# Interface mutations in a minibinder designed against methionyl-tRNA formyltransferase

Target, methionyl-tRNA formyltransferase from Pseudomonadota: MTAPLRIIFAGTPEFAATSLASLLKTSHDIVAVYTQPDRPAGRGRKLTASPVKQLALEHNLPVIQPLSLKTESAQAELADFNADLMIVVAYGLILPKIVLDTPRFGCINVHASLLPRWRGAAPIHRALLAGDQETGITIMQMDVGLDTGNMLCKSTTPIYDTDTSQSLHDRLAALGAETLLQSLDQLAEALG

Starting binder, 64 residues: SLPELRDRNDAEEKRRYDETAEQAKRLRAQGKSKEEVLRYFEASFAEIDKLILAHREAVDAMAQ

Predicted complex (target, then binder):
Amino acid sequence: MTAPLRIIFAGTPEFAATSLASLLKTSHDIVAVYTQPDRPAGRGRKLTASPVKQLALEHNLPVIQPLSLKTESAQAELADFNADLMIVVAYGLILPKIVLDTPRFGCINVHASLLPRWRGAAPIHRALLAGDQETGITIMQMDVGLDTGNMLCKSTTPIYDTDTSQSLHDRLAALGAETLLQSLDQLAEALG
Amino acid sequence: SLPELRDRNDAEEKRRYDETAEQAKRLRAQGKSKEEVLRYFEASFAEIDKLILAHREAVDAMAQ
Repeated sequence: MTAPLRIIFAGTPEFAATSLASLLKTSHDIVAVYTQPDRPAGRGRKLTASPVKQLALEHNLPVIQPLSLKTESAQAELADFNADLMIVVAYGLILPKIVLDTPRFGCINVHASLLPRWRGAAPIHRALLAGDQETGITIMQMDVGLDTGNMLCKSTTPIYDTDTSQSLHDRLAALGAETLLQSLDQLAEALG
Repeated sequence: SLPELRDRNDAEEKRRYDETAEQAKRLRAQGKSKEEVLRYFEASFAEIDKLILAHREAVDAMAQ
């Protein structure tokens, strides 16, 4: 049994919200939730909170929504949380090296492909377009390159002929959350 | 404006994916091999990655 970690969670879409929901069931302390700024959405173009923001607000978690993590003020605010680990899931901002190095154990991300395949953006969509017969989750330590850090663990799933973009998305979101939780205690001591 | 920049970026990225899917259909209809179509996807996705990075840098520049 490992000691609770102080975690910064960063993510924006429903895929990321699934992982945050699972983390909230653990003993770890989510000290801040980073997500993209609210965006106009739908027919009325109303400013709409991300799925991650909606969940964070339901649980009274601090929500931080910088336009960029490259400014000194954004970096200082992030450092003031004194996090042990930052978990990044489909966040969408560039994380400069100073941010990657700020948490005590660094940053990990949950990537929805079997790296090195479909490194970079939109891995679920790209696997479907290419006609892949399997895909999965890779949990990795982050580096300044696109998904080029050390791979920590993987979980696989078939892509069925009957899958839609939505069914695969939902299955990978659940698998990503499961894979993250199963590895987290071990990840705390391996990251650094 | 920043919301308008983000919307334009998203629309351009979607257009590129749509164009990629359409071209892949044409290559398949022409009888191209599975490997030829996959190479086209990989090349197209590499170009889209460059676009996405440029879009993220443009947003960062407005934040400074």

The binder's two helices span three patches of the target. Early in helix 1, binder D7 and D10 face a basic patch formed by target R39 and R45. Binder Y17, L38, F41, F45 and D49 meet a largely hydrophobic surface around target R126, which includes W118, H125, L129 and A130. The end of helix 2 lies against target loops bearing L67, S68, K70, G92 and I94.

All complexes are computed models, and all outcomes are predictions drawn from them rather than measurements. Each candidate mutates the current lead, initially the starting binder, and replaces it only by ranking better.

## The basic patch and the end of helix 2

Candidate 1, D7->Y, ranks far worse than the starting binder. Binder D7 forms salt bridges with target R39 and R45, which a bulky, neutral tyrosine cannot reproduce. Lost charge pairing is a likely cause, although the candidate cannot be placed reliably on the target.

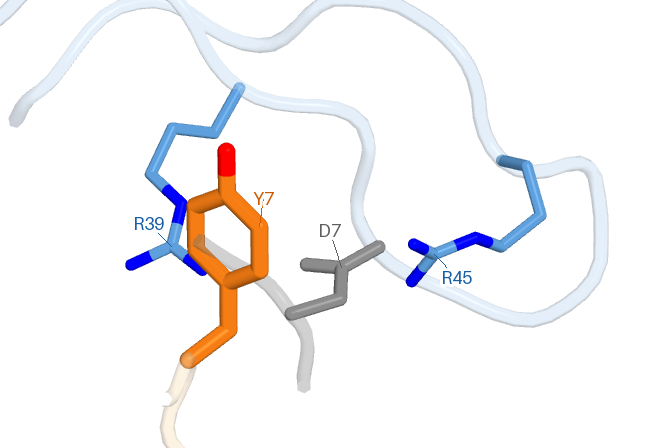
D7->Y overlaid on the current lead's pose, with the old side chain in gray, the new one in orange and target R39 and R45 in blue. Each close-up shows one of several predicted models, with close polar atoms joined by dashes; only those that persist from model to model count as bonds in the text.

Candidate 2 carries A63->G, and the modelled interface improves greatly. Binder A63 rests against target L67, whereas glycine only grazes target L67, S68 and T71. Nearby, binder D60 gains packing against target S68, and binder Q64 against target K70. Removing the methyl group may let the end of the helix settle more closely onto this loop. This candidate becomes the current lead.

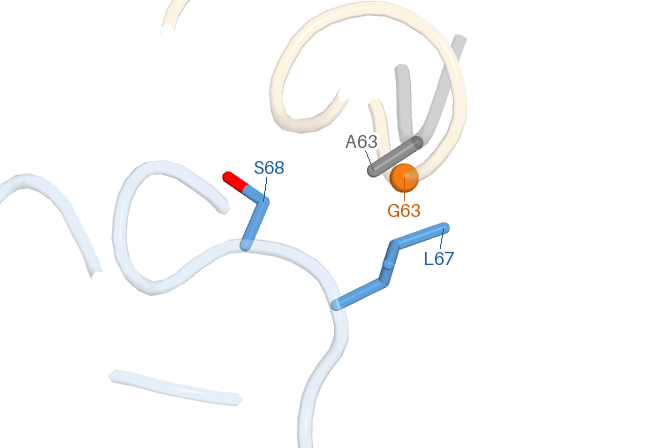
A63->G beside target L67 and S68.

## The hydrophobic surface and the basic patch

In candidate 3, F45->W is predicted to be very harmful. Binder F45 sits among target W118, R126 and L129, a setting suited to a nonpolar ring. The larger indole may not fit there, but the model yields no dependable placement to confirm this.

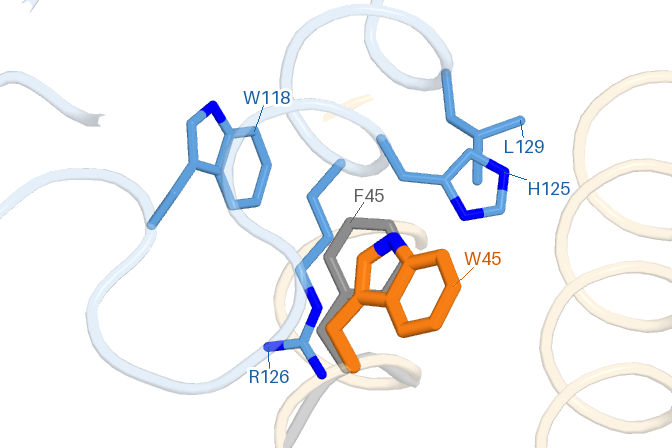
F45->W overlaid on the current lead's pose, with target W118, H125, R126 and L129.

With D7->Q, candidate 4 ranks much worse. The salt bridges to target R39 and R45 disappear, and glutamine makes no lasting contact, suggesting that polarity cannot replace negative charge here. A new salt bridge between binder E57 and target K70 does not make up the difference.

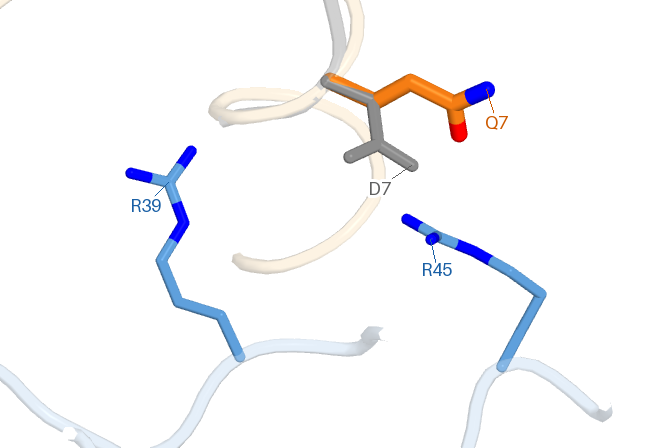
D7->Q with target R39 and R45.

## The loop around target K70

Candidate 5 introduces D60->A, and the modelled interface deteriorates sharply. Binder D60 lies against target S68 and K70, forming a hydrogen bond with the serine and a salt bridge with the lysine. Alanine can form neither and only brushes target L67 and S68. Binder E57 and Q64 also lose their packing, while binder L53 gains contact with target I94 and binder R56 gains a hydrogen bond to the backbone of target G92. The losses appear to outweigh these gains.

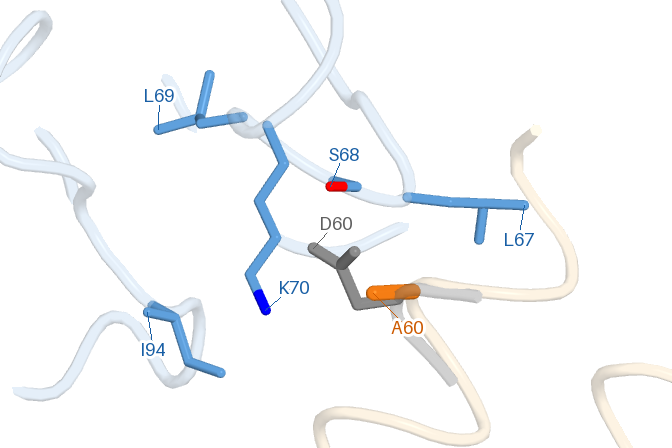
D60->A with target L67, S68, L69, K70 and I94.

Q64->W, in candidate 6, ranks far below the current lead. The binder's terminal glutamine lies against target K70, and tryptophan keeps that contact while also reaching target T71. The contacts do not explain the decline.

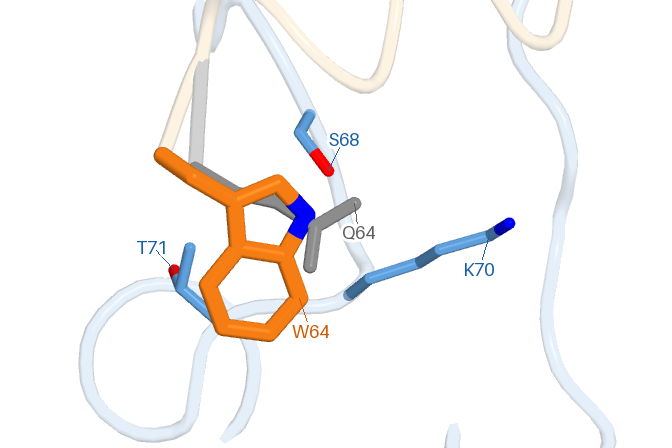
Q64->W beside target S68, K70 and T71.

## The surroundings of target R126

Candidate 7 combines F41->R with D49->H, a pair predicted to be strongly harmful. In the current lead, binder F41 covers target L129 and A130, and binder D49 forms a salt bridge with target R126. The mutations put a charge at a nonpolar contact and remove an acid from an ion pair. Either could be responsible, and the candidate's position on the target is uncertain.

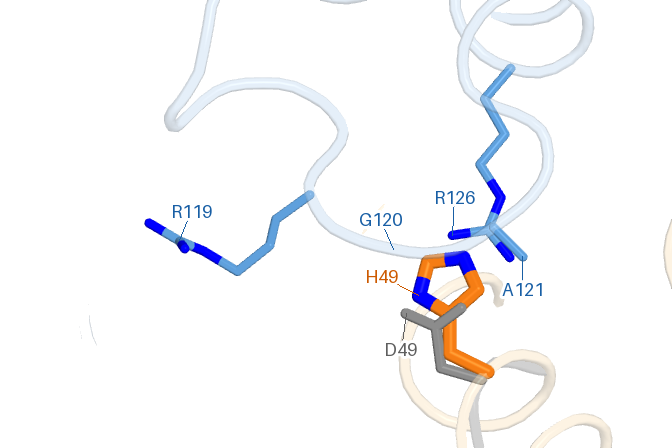
D49->H overlaid on the current lead's pose, with target R119, G120, A121 and R126.

Candidate 8, Y17->G, ranks much worse. Binder Y17 lies against target H125 and R126 and hydrogen-bonds to the arginine. No reliable complex emerges with glycine, which has no side chain to cover this surface and may also destabilize the middle of helix 1.

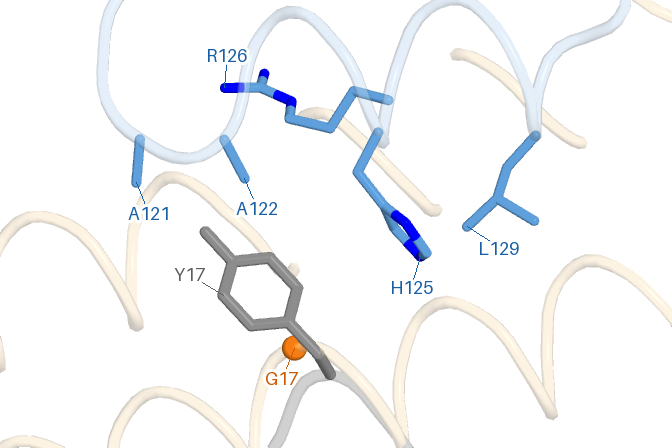
Y17->G with target A121, A122, H125, R126 and L129.

## The target loops and the basic patch

With R56->G in candidate 9, the modelled interface deteriorates severely. Binder R56 lies along target G92 and I94, so its contribution seems to involve the packing of a long side chain. The candidate has no trustworthy placement, but lost packing and a more flexible helix are both plausible causes.

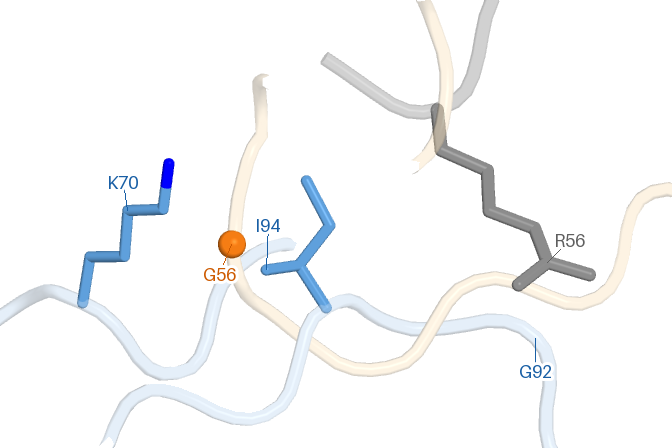
R56->G overlaid on the current lead's pose, with target K70, G92 and I94.

In candidate 10, D60->K is predicted to be very harmful. It replaces the acidic partner of target S68 and K70 with a positive side chain. Repulsion from target K70 could compound the loss of the salt bridge, though the new contacts cannot be established.

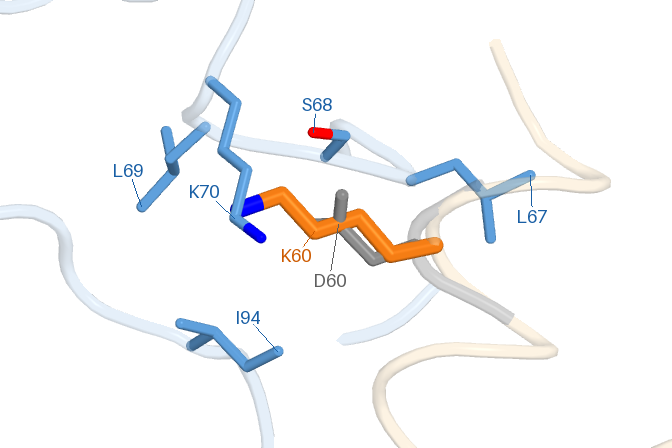
D60->K overlaid on the current lead's pose, with target L67, S68, L69, K70 and I94.

Candidate 11 carries D7->K and ranks far worse. Where aspartate pairs with target R39 and R45, lysine finds no stable partner. Together with the tyrosine and glutamine results, this suggests that the position needs a negative charge.

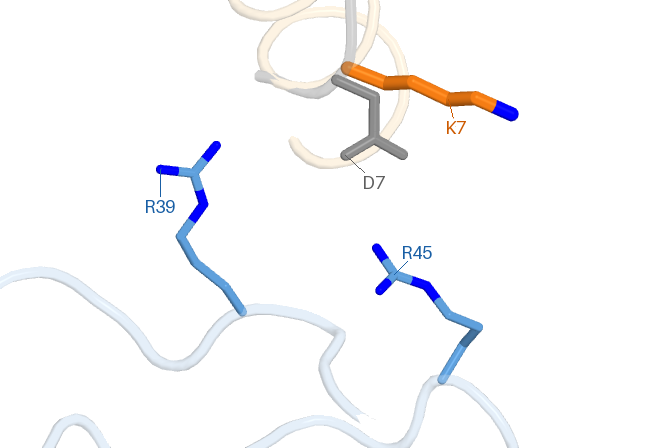
D7->K with target R39 and R45.

Candidate 12 pairs D7->E with D60->L, and the modelled interface deteriorates greatly, leaving the binder without a clear placement. Glutamate keeps the charge that suits target R39 and R45, on a longer side chain, while leucine cannot make the polar bonds to target S68 and K70. Given the other mutations at binder position 60, leucine could account for the result alone, so tolerance of E7 remains unresolved.

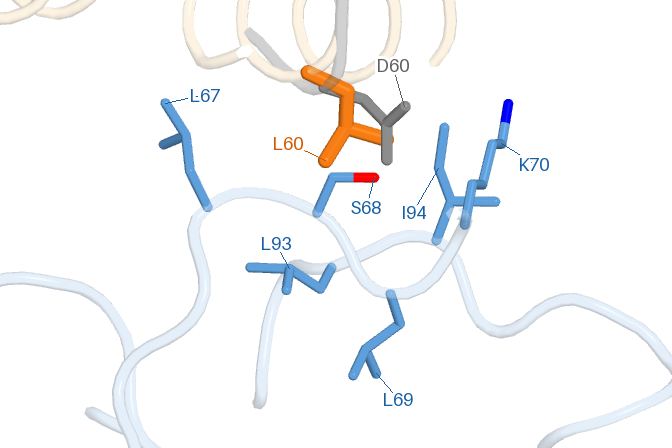
D60->L overlaid on the current lead's pose, with target L67, S68, L69, K70, L93 and I94.

E57->D makes candidate 13 rank much worse. Binder E57 rests on target I94, which the shorter aspartate hardly reaches, and binder R56 loses its packing against target G92. Because the charge is unchanged, reach probably matters here, and aspartate's lower helix propensity may contribute.

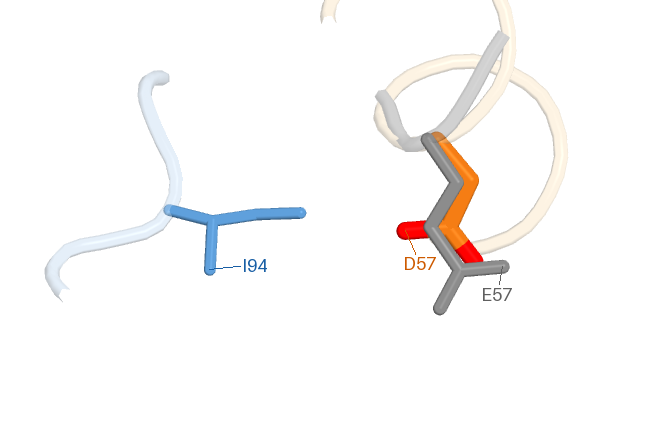
E57->D beside target I94.

In candidate 14, D60->L and Q64->S together are predicted to be highly harmful. Both original residues contact target K70, and binder D60 also hydrogen-bonds to target S68. The new complex is too uncertain to interpret. The outcome matches those of the other candidates lacking D60, so the serine's own effect is unknown.

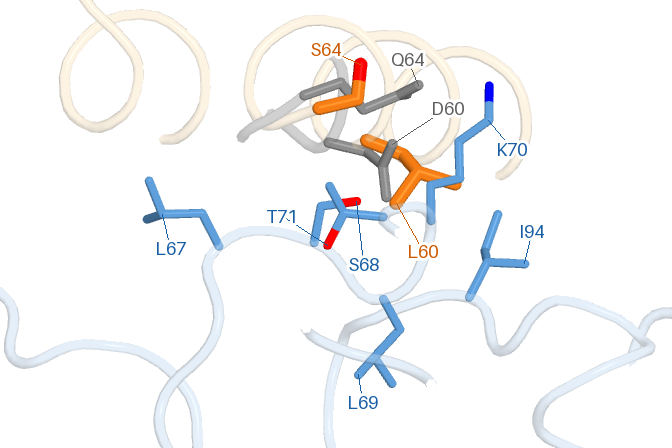
D60->L and Q64->S with target L67, S68, L69, K70, T71 and I94.

## The target helix from H125 to A130

Candidate 15, F41->L, ranks better. Phenylalanine contacts target L129 and A130, while leucine retains the contact with A130, and binder R28 gains a hydrogen bond to the backbone of target L129. A smaller side chain that is still nonpolar may let helix 1 approach more favorably. This candidate, carrying G63 and L41, becomes the current lead.

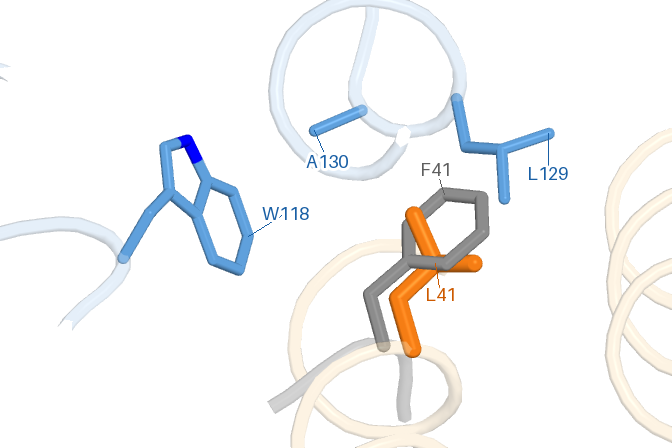
F41->L with target W118, L129 and A130.

Candidate 16 adds Y17->M and I48->E, and the modelled interface improves. Methionine keeps tyrosine's contact with target H125 but gives up its hydrogen bond to target R126. Meanwhile, binder E48 forms a salt bridge with that arginine, which isoleucine only skims. Binder A21 and L41 gain packing against target L129, and binder F45 gains a backbone hydrogen bond to target R126. The new ion pair may offset the lost tyrosine bond, but neither mutation is tested alone, so neither can be credited separately. Both are kept.

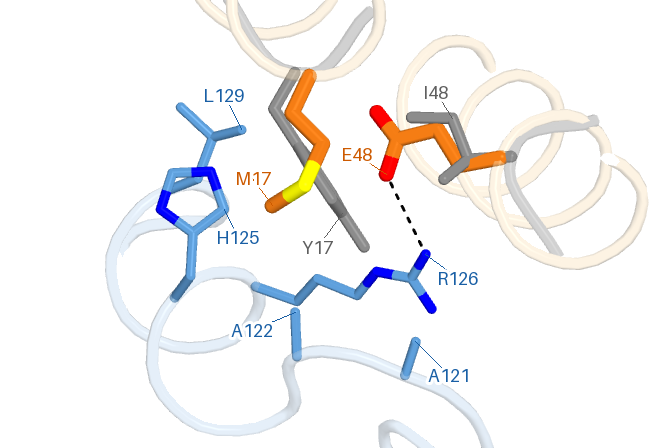
Y17->M and I48->E with target A121, A122, H125, R126 and L129.

## The whole interface

Candidate 16 is the best design overall. It carries Y17->M, F41->L, I48->E and A63->G, ranks far better than the starting binder and has a confidently predicted interface.

Final sequence: SLPELRDRNDAEEKRRMDETAEQAKRLRAQGKSKEEVLRYLEASFAEEDKLILAHREAVDAMGQ

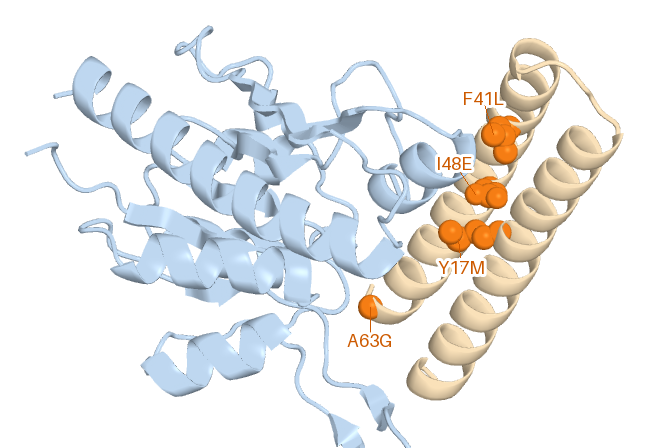
The final complex, with the target in pale blue, the binder in pale orange and side chains that differ from the start as orange spheres.

The predictions favor acidic binder residues opposite the target's positive charges: D7 against target R39 and R45, E48 and D49 against target R126, and D60 against target K70 and the neighboring S68. Binder D10 also pairs with target R39, although it is not varied here.

Along the target helix, the models favor nonpolar side chains of suitable size: phenylalanine at binder position 45, leucine at 41, and a residue at 17 long enough to reach target H125, such as methionine when accompanied by E48. Near the target loops, they favor the long binder side chains R56 and E57 over target I94, with glycine at binder position 63 and glutamine at 64.

The predictions argue against neutralizing or reversing the charge at binder positions 7 and 60, placing tryptophan at 45 or 64, shortening E57, or combining R41 with H49. Glycine is favored at 63, at the end of a helix, but disfavored at 17 and 56, where side chains appear to supply important packing.